The target is a MerR family transcriptional regulator from Actinomycetes: MGEGRLTIGELVARTGVGHRLLRHYEEQGLLAPERTAGGHRLYDPSAVEAVRRIRMLLDAGLPTRVIRQVVPCFDDAGARIDACVAGVLQAHVAALQQRMSDLAAQRSLALQLLPA

The starting antibody Fv, with heavy (HC) and light (LC) chains each numbered sequentially: VH: DVQLQESGPSLVKPSQTLSLTCSVTGDSIRGKAWSWIRKFPGNRLEYMGYVYNPAITNYNPSLKSRISITRDTSKNQYYLDLNSVTTEDTATYYCANMRGEYWGQGTLVTVSA VL: DIVLTQSPATLSVTPGNSVSLSCRASQSVSKNLHWYQQKSHESPRLLIKYASELLSGIPSRFSGSGSGTDFTLSINSVETEDFGMYFCQQRESPSSTFGGGTKLEIK

The predicted pose of the binder on its target:
């Protein structure tokens, strides 16, 4: 083990995010653990904060490419995003609002097809 | 009290790799993004990029094939490697946090045969 | 790349007078525009973040305004310590950029 580095199990314990999801974040290019000679993952201690930030952004529906821009903009406490990504988040909200409008239109058309 | 200090060679030959270190004291580099910026003769500033963690970095597109920004949290340091330098890479190099609140003193690097 | 155009390139002023420095972006950067001062032989010093937020310890004679593409740094009653270079920076795009700078010099 390198100094201060975490096993995947230690990262799970610190974040509450399961093994499979952490491996998925790696596949998506959001985490870059090192490997031991035996092939086991080692994570830098800063991965704890990164995982928490990634989880919040994925839950908000942001795509991976955008998440990479937004994660560094969390404040020092890690709880809030400062204004450095407000434009990116506003664009995402606008896209979500458009999708909601489209779905509402589709629902309305389907309702009009129902028998009288 | 956060302080940043650049270190590395002041003279590099063309085609070599320019390697600089930024030492950060007064705070941990974990969970924050850290940048390199350079100032050319004639007072032009160029943002080179930042590192947040090994998976999340951002590089100036004009440098993307030549630049690497890495870090070592156990030493509380981060690094610039700029490959295949030319005389056009002669500049004063600064380390700074991404938000620009803390800057090193800067180090002049001259690329000359 | 988002190009930031600062004008004028050089501004000569008598201490006590007020000045305004312009930074114009080639596309919207919302409020993600930041102002720095750099004096000879010093590192850049962040004065204003997010177009209008004055950093702690910066004199209140400095102020910033603007959003989108047109931004202004104002200095009320310029003091002799204010002479030097002023740069704007945008951080809206993944690759940040700086303006070419305005030199503030004594008239």
């Amino acid at each position: 083990m390198g100094e201060g580095r975490l096993t995947i199990g230690e990262l799970v314990a610190r974040t509450g995010v399961g093994h499979r999801l952490l491996r998925h974040y790696e596949e998506q290019g959001l985490l870059a653990p090192e490997r031991t000679a035996g092939g086991h993952r080692l994570y830098d201690p800063s991965a704890v904060e990164a995982v928490r930030r990634i989880r919040m952004l994925l839950d908000a529906g942001l795509p991976t490419r955008v998440i990479r821009q937004v994660v560094p903009c969390f404040d020092d406490a890690g709880a809030r995003i400062d204004a450095c990504v407000a434009g990116v988040l506003q664009a995402h909200v606008a896209a979500l609002q458009q999708r909601m409008s489209d779905l509402a239109a589709q629902r309305s058309l389907a309702l009009q097809l129902l028998p009288a | 009290d956060v302080q940043l200090q650049e270190s590395g060679p002041s003279l590099v030959k063309p085609s070599q790799t320019l390697s600089l270190t930024c030492s950060v004291t007064g705070d941990s580099i974990r969970g924050k993004a850290w940048s390199w910026i350079r100032k050319f003769p004639g007072n032009r500033l160029e943002y080179m990029g930042y590192v947040y963690n090994p998976a999340i970095t951002n590089y100036n597109p004009s440098l993307k094939s030549r630049i690497s920004i890495t870090r070592d949290t156990s030493k509380n340091q981060y690094y610039l490697d700029l490959n295949s330098v030319t005389t056009e890479d002669t500049a004063t190099y600064y380390c700074a946090n991404m938000r620009g609140e803390y800057w090193g003193q800067g180090t002049l690097v001259t690329v000359s045969a | 790349d988002i190009v930031l155009t600062q004008s004028p390139a050089t501004l000569s002023v008598t201490p006590g007078n007020s000045v305004s420095l312009s930074c114009r972006a080639s596309q919207s950067v919302s409020k993600n525009l930041h102002w720095y001062q750099q004096k000879s032989h010093e590192s850049p010093r962040l004065l204003i973040k997010y177009a209008s937020e004055l950093l702690s310890g910066i004199p209140s004679r400095f102020s910033g305004s603007g959003s989108g593409t047109d931004f202004t740094l104002s200095i009320n009653s310029v003091e002799t310590e204010d002479f030097g270079m002023y740069f704007c920076q945008q951080r809206e795009s993944p690759s940040s950029t700086f303006g070419g700078g305005t030199k503030l010099e004594i008239k």

All structures and binding effects described here were computed, not measured.

## Variant 1

HC Tyr50Asn/Asn53Arg and LC Asn32Asp came first. HC Tyr50 had packed on target Pro72, HC Asn53 had grazed Leu30 and Ala50, and LC Asn32 had hydrogen-bonded to the Cys84 backbone. With these mutations in place, the binder was predicted to fall far short of the starting design. No reliable binding arrangement emerged, leaving the cause open.

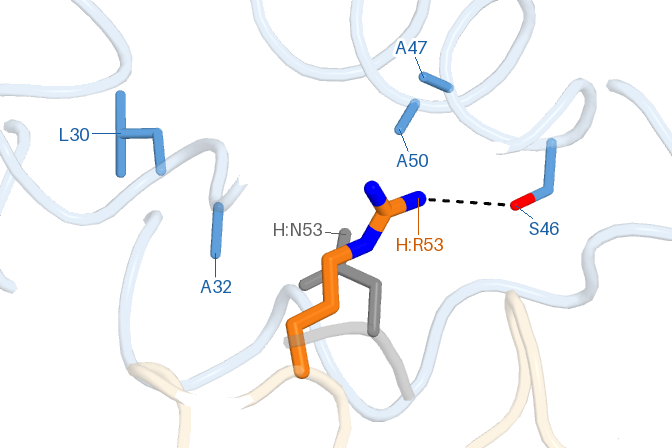
HC Asn53Arg, old side chain gray and new orange, with target Leu30, Ala32 and Ala50 in blue. Each close-up shows one of several predicted models, with close polar atoms joined by dashes; a bond that most other predictions lack is treated as absent in the text.

## Variant 2

In HC Pro54Asn/Met98Phe with LC Glu92Val, the methionine had rested on target Pro72, while the proline and glutamate had only brushed Ala32 and Gly87, respectively. Together they were a large setback for predicted binding. The complex could not be modelled confidently, so no contact could be blamed.

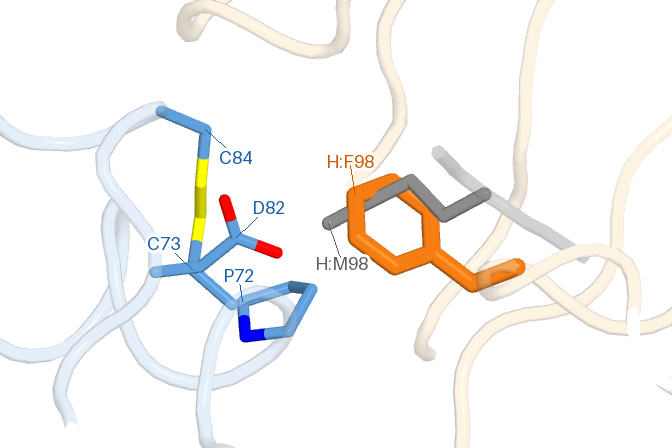
HC Met98Phe near target Pro72, Cys73 and Cys84.

## Variant 3

HC Tyr50Gln with LC Asn32Tyr revisited the contacts with target Pro72 and Cys84. The prediction came out worse than for the starting design. Gln50 hardly reached Pro72, and LC Tyr32 packed on Asp82, Ala83 and Ala86 without the old hydrogen bond. A flexible amide probably covered the proline less well than an aromatic face, though either mutation could have been responsible.

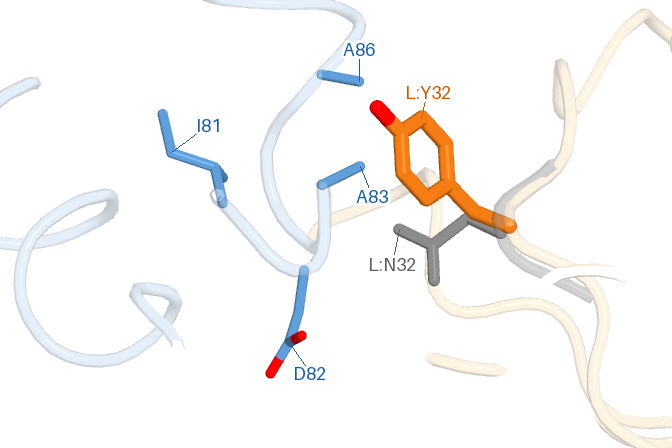
LC Asn32Tyr near target Asp82, Ala83 and Ala86, with the old binder laid onto the new pose.

## Variant 4

HC Gly31Asn was paired with LC Tyr50Ile. The glycine's backbone had hydrogen-bonded to target Arg53; the tyrosine had packed on Ala83 and Cys84 and hydrogen-bonded to Asp82 and the Cys84 backbone. This form was predicted to perform better than the starting design, and both mutations were carried forward.

Asn31 kept the backbone bond and added packing on Ser46 and Glu49, plausibly filling space that glycine left empty. LC Ile50 touched only Ala83, but HC Met98 gained contact with Cys84, and HC Arg99 a salt bridge to Asp76.

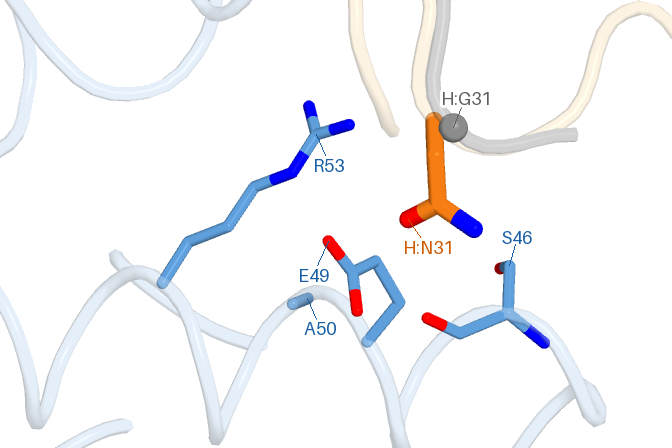
HC Gly31Asn near target Ser46, Glu49 and Arg53.

## Variant 5

Next came HC Ala55Trp with LC Glu92Arg. The alanine had nestled against target Gly29 through Ala32, and the glutamate had hydrogen-bonded to the Gly87 backbone. So modified, the binder was predicted to underperform the best design so far. Trp55 kept a backbone bond to Arg68 but packed only on Gly29, and Arg92 lost the Gly87 bond. The indole may have been too bulky to settle against that loop.

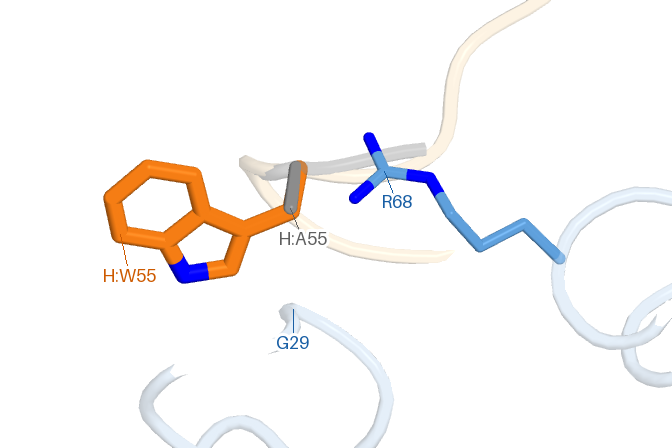
HC Ala55Trp near target Gly29 and Arg68, with the old binder laid onto the new pose.

## Variant 6

HC Asn31Gly with LC Glu92Phe removed the side chain lying on target Ser46 and Glu49, and the carboxylate beside Gly87. The pair was a major blow to predicted binding. Gly31 retained only its backbone bond to Arg53. Phe92 packed on Ala86 and Gly87, but its ring could not replace the hydrogen bond. Both losses may have mattered.

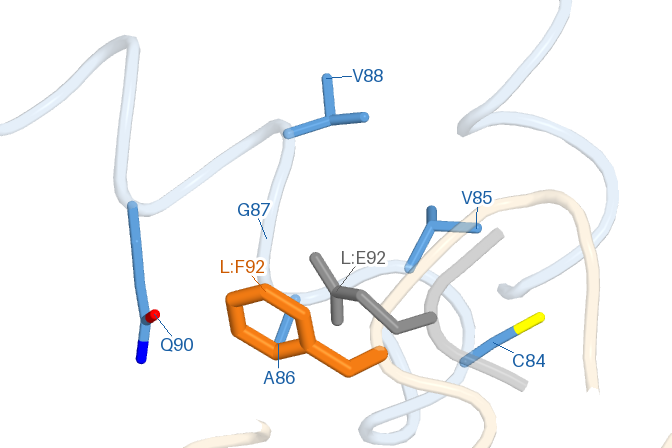
LC Glu92Phe near target Ala86 and Gly87.

## Variant 7

HC Tyr52Arg/Ala55Pro replaced a tyrosine that had packed on target Val71 and Pro72 and hydrogen-bonded to Arg53, along with the alanine on the Gly29 loop. The computed result was far worse than for the best design so far. No dependable pose was found. Arginine might have been repelled by target Arg53, while proline restricts the backbone and lacks an amide hydrogen.

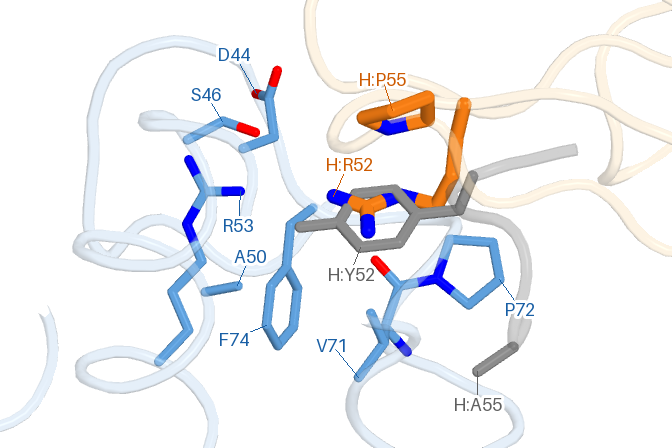
HC Tyr52Arg/Ala55Pro near target Arg53, Val71 and Pro72.

## Variant 8

In HC Ala33Val/Arg99Tyr, the alanine had just reached target Pro72, while the arginine had formed salt bridges with Asp76 and Asp82 and hydrogen-bonded to the Phe74 backbone. This form was expected to bind far less well than the best design so far. Tyr99 merely packed on Asp82, and Val33 met Pro72 as HC Tyr50 lost it. Giving up the polar bonds to this acidic loop was probably costly.

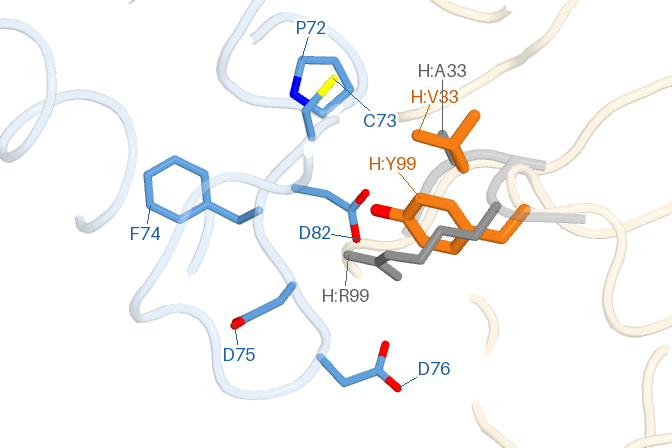
HC Ala33Val/Arg99Tyr near target Pro72, Phe74, Asp76 and Asp82.

## Variant 9

HC Asn31Gly again removed the side chain on target Ser46 and Glu49, now alongside LC Ser96Thr, at a position without steady target contact. With both in place, the binder was predicted to trail the best design so far by a wide margin. Gly31 only skimmed Ser46 and Arg53, and Thr96 made no lasting contact. This pointed toward the loss of Asn31, although an indirect effect of threonine remained possible.

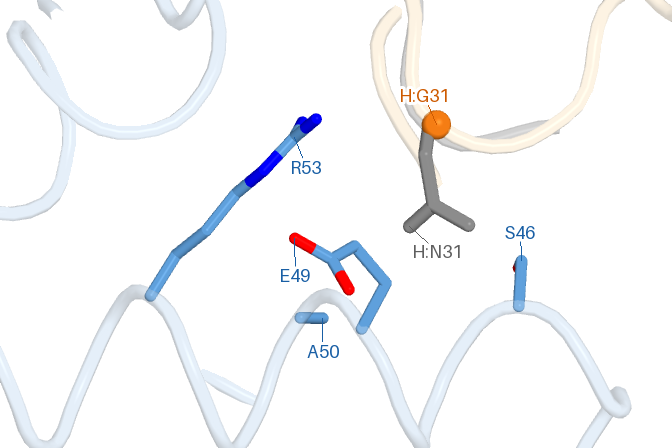
HC Asn31Gly near target Ser46, Glu49 and Arg53.

## Variant 10

HC Tyr50Trp enlarged a ring on target Pro72, while LC Ser30Asn replaced a hydrogen-bond partner of Gln90. The combination was a setback for modelled binding. Trp50 still packed on Pro72, but HC Ile56 lost that contact, and LC Asn30 only grazed Gly87. The larger ring may have displaced its neighbour, or the missing Gln90 bond may have been the cost.

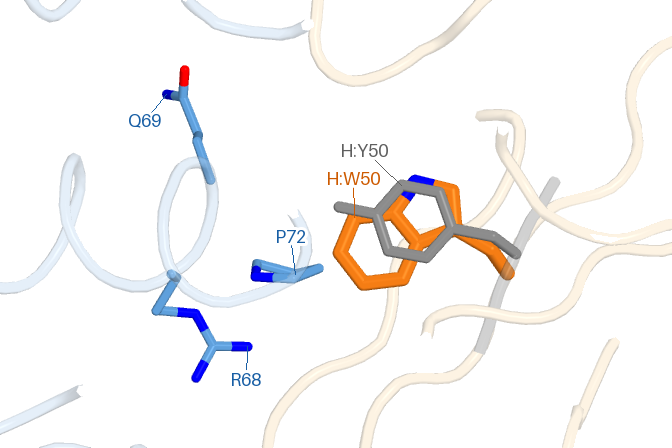
HC Tyr50Trp near target Arg68, Gln69 and Pro72.

## Variant 11

HC Tyr52Met/Ala55Ser/Ile56Val altered a loop that had covered target Gly29 through Ala32, Val71 and Pro72. Its prediction was much poorer than that of the best design so far. Met52 kept the Val71 and Pro72 packing without tyrosine's hydrogen bond to Arg53, Ser55 touched only Gly29, and Val56 traded Leu30 for Arg68. Hydrophobic contact at position 52 was apparently not enough in this combination.

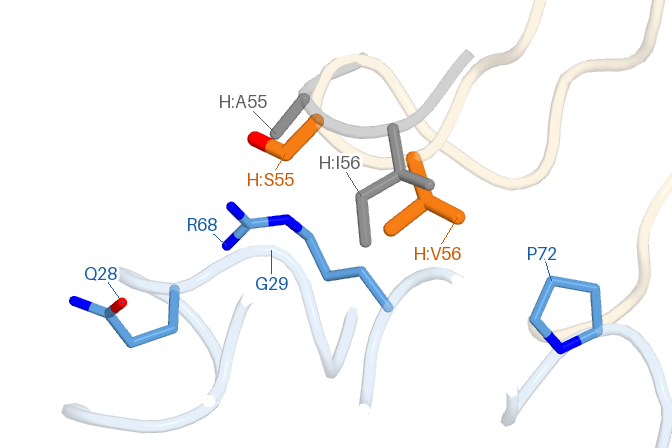
HC Ala55Ser/Ile56Val near target Gly29, Arg68 and Pro72, with the old binder laid onto the new pose.

## Variant 12

HC Tyr50Phe/Tyr52Lys changed both tyrosines on target Pro72, and LC Asn32Phe replaced a residue lying on Ala83 and Cys84. This form was predicted to perform far worse than the best design so far. Its placement was too uncertain to interpret, though lysine, like arginine earlier, would have brought positive charge near target Arg53.

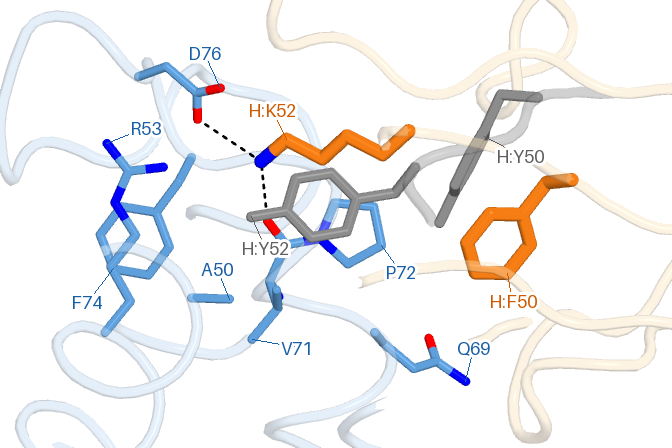
HC Tyr50Phe/Tyr52Lys near target Arg53, Val71 and Pro72.

## Variant 13

In HC Pro54Ser/Met98Phe, the proline had packed on target Ala32 and the methionine on Cys84. With these mutations, the binder was expected to underperform the best design so far. Ser54 scarcely met Ala32, Phe98 lay on Cys73 instead, and HC Arg99 lost its Asp76 salt bridge. A rigid ring may have fitted less readily than flexible methionine, and losing proline may have loosened its loop.

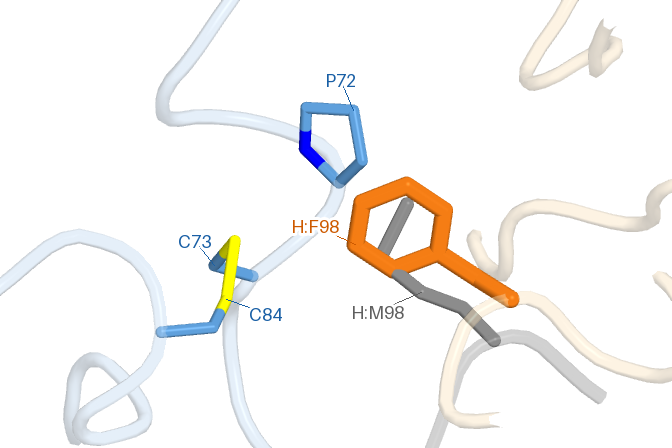
HC Met98Phe near target Pro72, Cys73 and Cys84.

## Variant 14

HC Asn31Gly/Pro54Gly with LC Glu92Asp trimmed side chains that had touched target Ser46 and Glu49, Ala32, and Gly87, respectively. The set was a step back for predicted binding. Both glycines made only glancing contact, while Asp92 hydrogen-bonded to the backbone from Val85 through Gly87. A carboxylate seemed to suit that stretch, but evidently did not offset the lost HC packing.

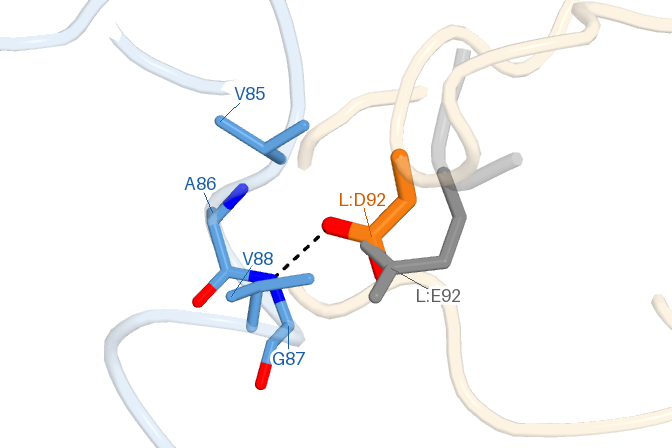
LC Glu92Asp near target Val85, Ala86 and Gly87.

## Variant 15

HC Asn53Leu/Ala55Ile was joined by LC Asn32Tyr. HC Asn53 had brushed target Leu30, Ala55 had lain along the Gly29 loop, and LC Asn32 had touched Ala83 and Cys84. The computed outcome was worse than for the best design so far.

Leu53 packed on Ala50, Ile55 preserved alanine's contacts, and Tyr32 lay on Ala83 and Ala86. These contacts did not explain the decline, but elsewhere HC Ile56 lost Pro72 and HC Arg99 lost its Phe74 bond.

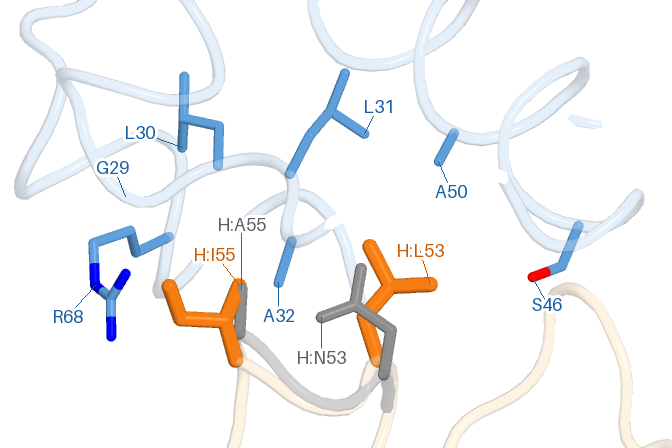
HC Asn53Leu/Ala55Ile near target Gly29, Leu30, Ala32 and Ala50.

## Variant 16

HC Arg99His was combined with LC Asn32Trp/His34Leu. The arginine had bonded to target Phe74, Asp76 and Asp82, the asparagine had packed on Ala83 and Cys84, and the histidine had grazed Ala83. This form was predicted to perform better than the best design so far, and all three mutations were kept.

His99 gave up the salt bridges but hydrogen-bonded to Asp82 and the Phe74 backbone while packing on Cys73, Asp75 and Asp82. Its compact polar ring may have preserved bonding that tyrosine could not. LC Trp32 covered Ala83 and Ala86, as tyrosine had in poorer variants, and Leu34 made no steady contact. The pose also shifted, bringing HC Arg30 into a salt bridge with Glu34, so no single mutation could take the credit.

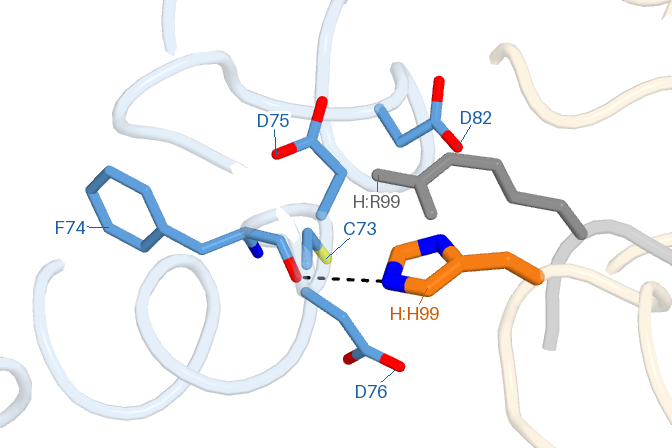
HC Arg99His near target Cys73, Phe74, Asp75 and Asp82.

## Variant 17

HC Tyr50Phe/Tyr52Ile replaced the tyrosines on target Pro72, the second of which had also touched Val71. With this pair in place, the binder was predicted to fall far below the best design so far. No trustworthy pose remained. Since no positive charge was added, the result suggested that tyrosine's shape or hydroxyl mattered at one or both positions.

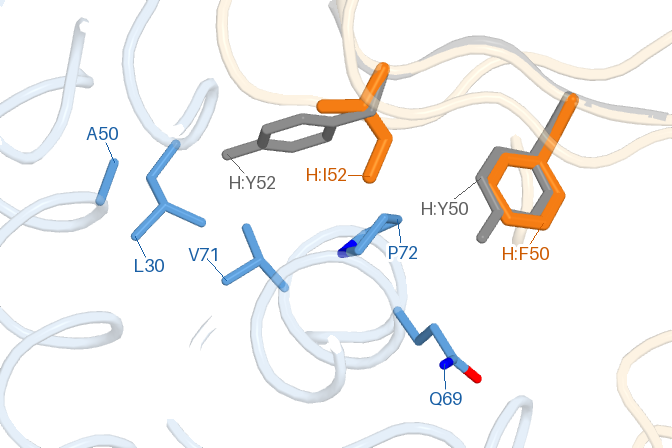
HC Tyr50Phe/Tyr52Ile near target Val71 and Pro72, with the variant laid onto the earlier design's pose.

## The final design and the target's preferences

Variant 16 was the best overall, carrying HC Gly31Asn/Arg99His and LC Asn32Trp/His34Leu/Tyr50Ile. Its interface was modelled confidently, and its predicted binding was far better than at the start.

Final sequence: VH: DVQLQESGPSLVKPSQTLSLTCSVTGDSIRNKAWSWIRKFPGNRLEYMGYVYNPAITNYNPSLKSRISITRDTSKNQYYLDLNSVTTEDTATYYCANMHGEYWGQGTLVTVSA VL: DIVLTQSPATLSVTPGNSVSLSCRASQSVSKWLLWYQQKSHESPRLLIKIASELLSGIPSRFSGSGSGTDFTLSINSVETEDFGMYFCQQRESPSSTFGGGTKLEIK

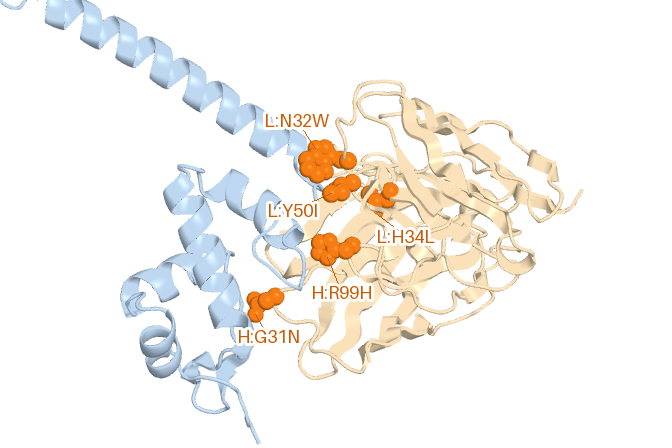
The whole final complex, target pale blue and binder pale orange, with side chains that differ from the start as orange spheres.

The predictions favored a hydrophobic cover over target Val71 and Pro72, built from HC Tyr50, Tyr52, Ile56 and Met98. At the acidic loop, they favored a residue at HC 99 able to hydrogen-bond to both Asp82 and the Phe74 backbone, as histidine did without a salt bridge. Around this core, the best design placed a small polar side chain, HC Asn31, against Ser46; a positive one, HC Arg30, against Glu34 and Asp44; and a broad ring, LC Trp32, over Ala83 and Ala86.

Because mutations always came in groups, the warnings apply most firmly to the combinations tried. The predictions argued against replacing either HC tyrosine, especially Tyr52, and against glycine at HC 31, phenylalanine at HC 98 or tyrosine at HC 99. They also favored leaving HC Pro54 and Ala55 intact and keeping a carboxylate at LC 92.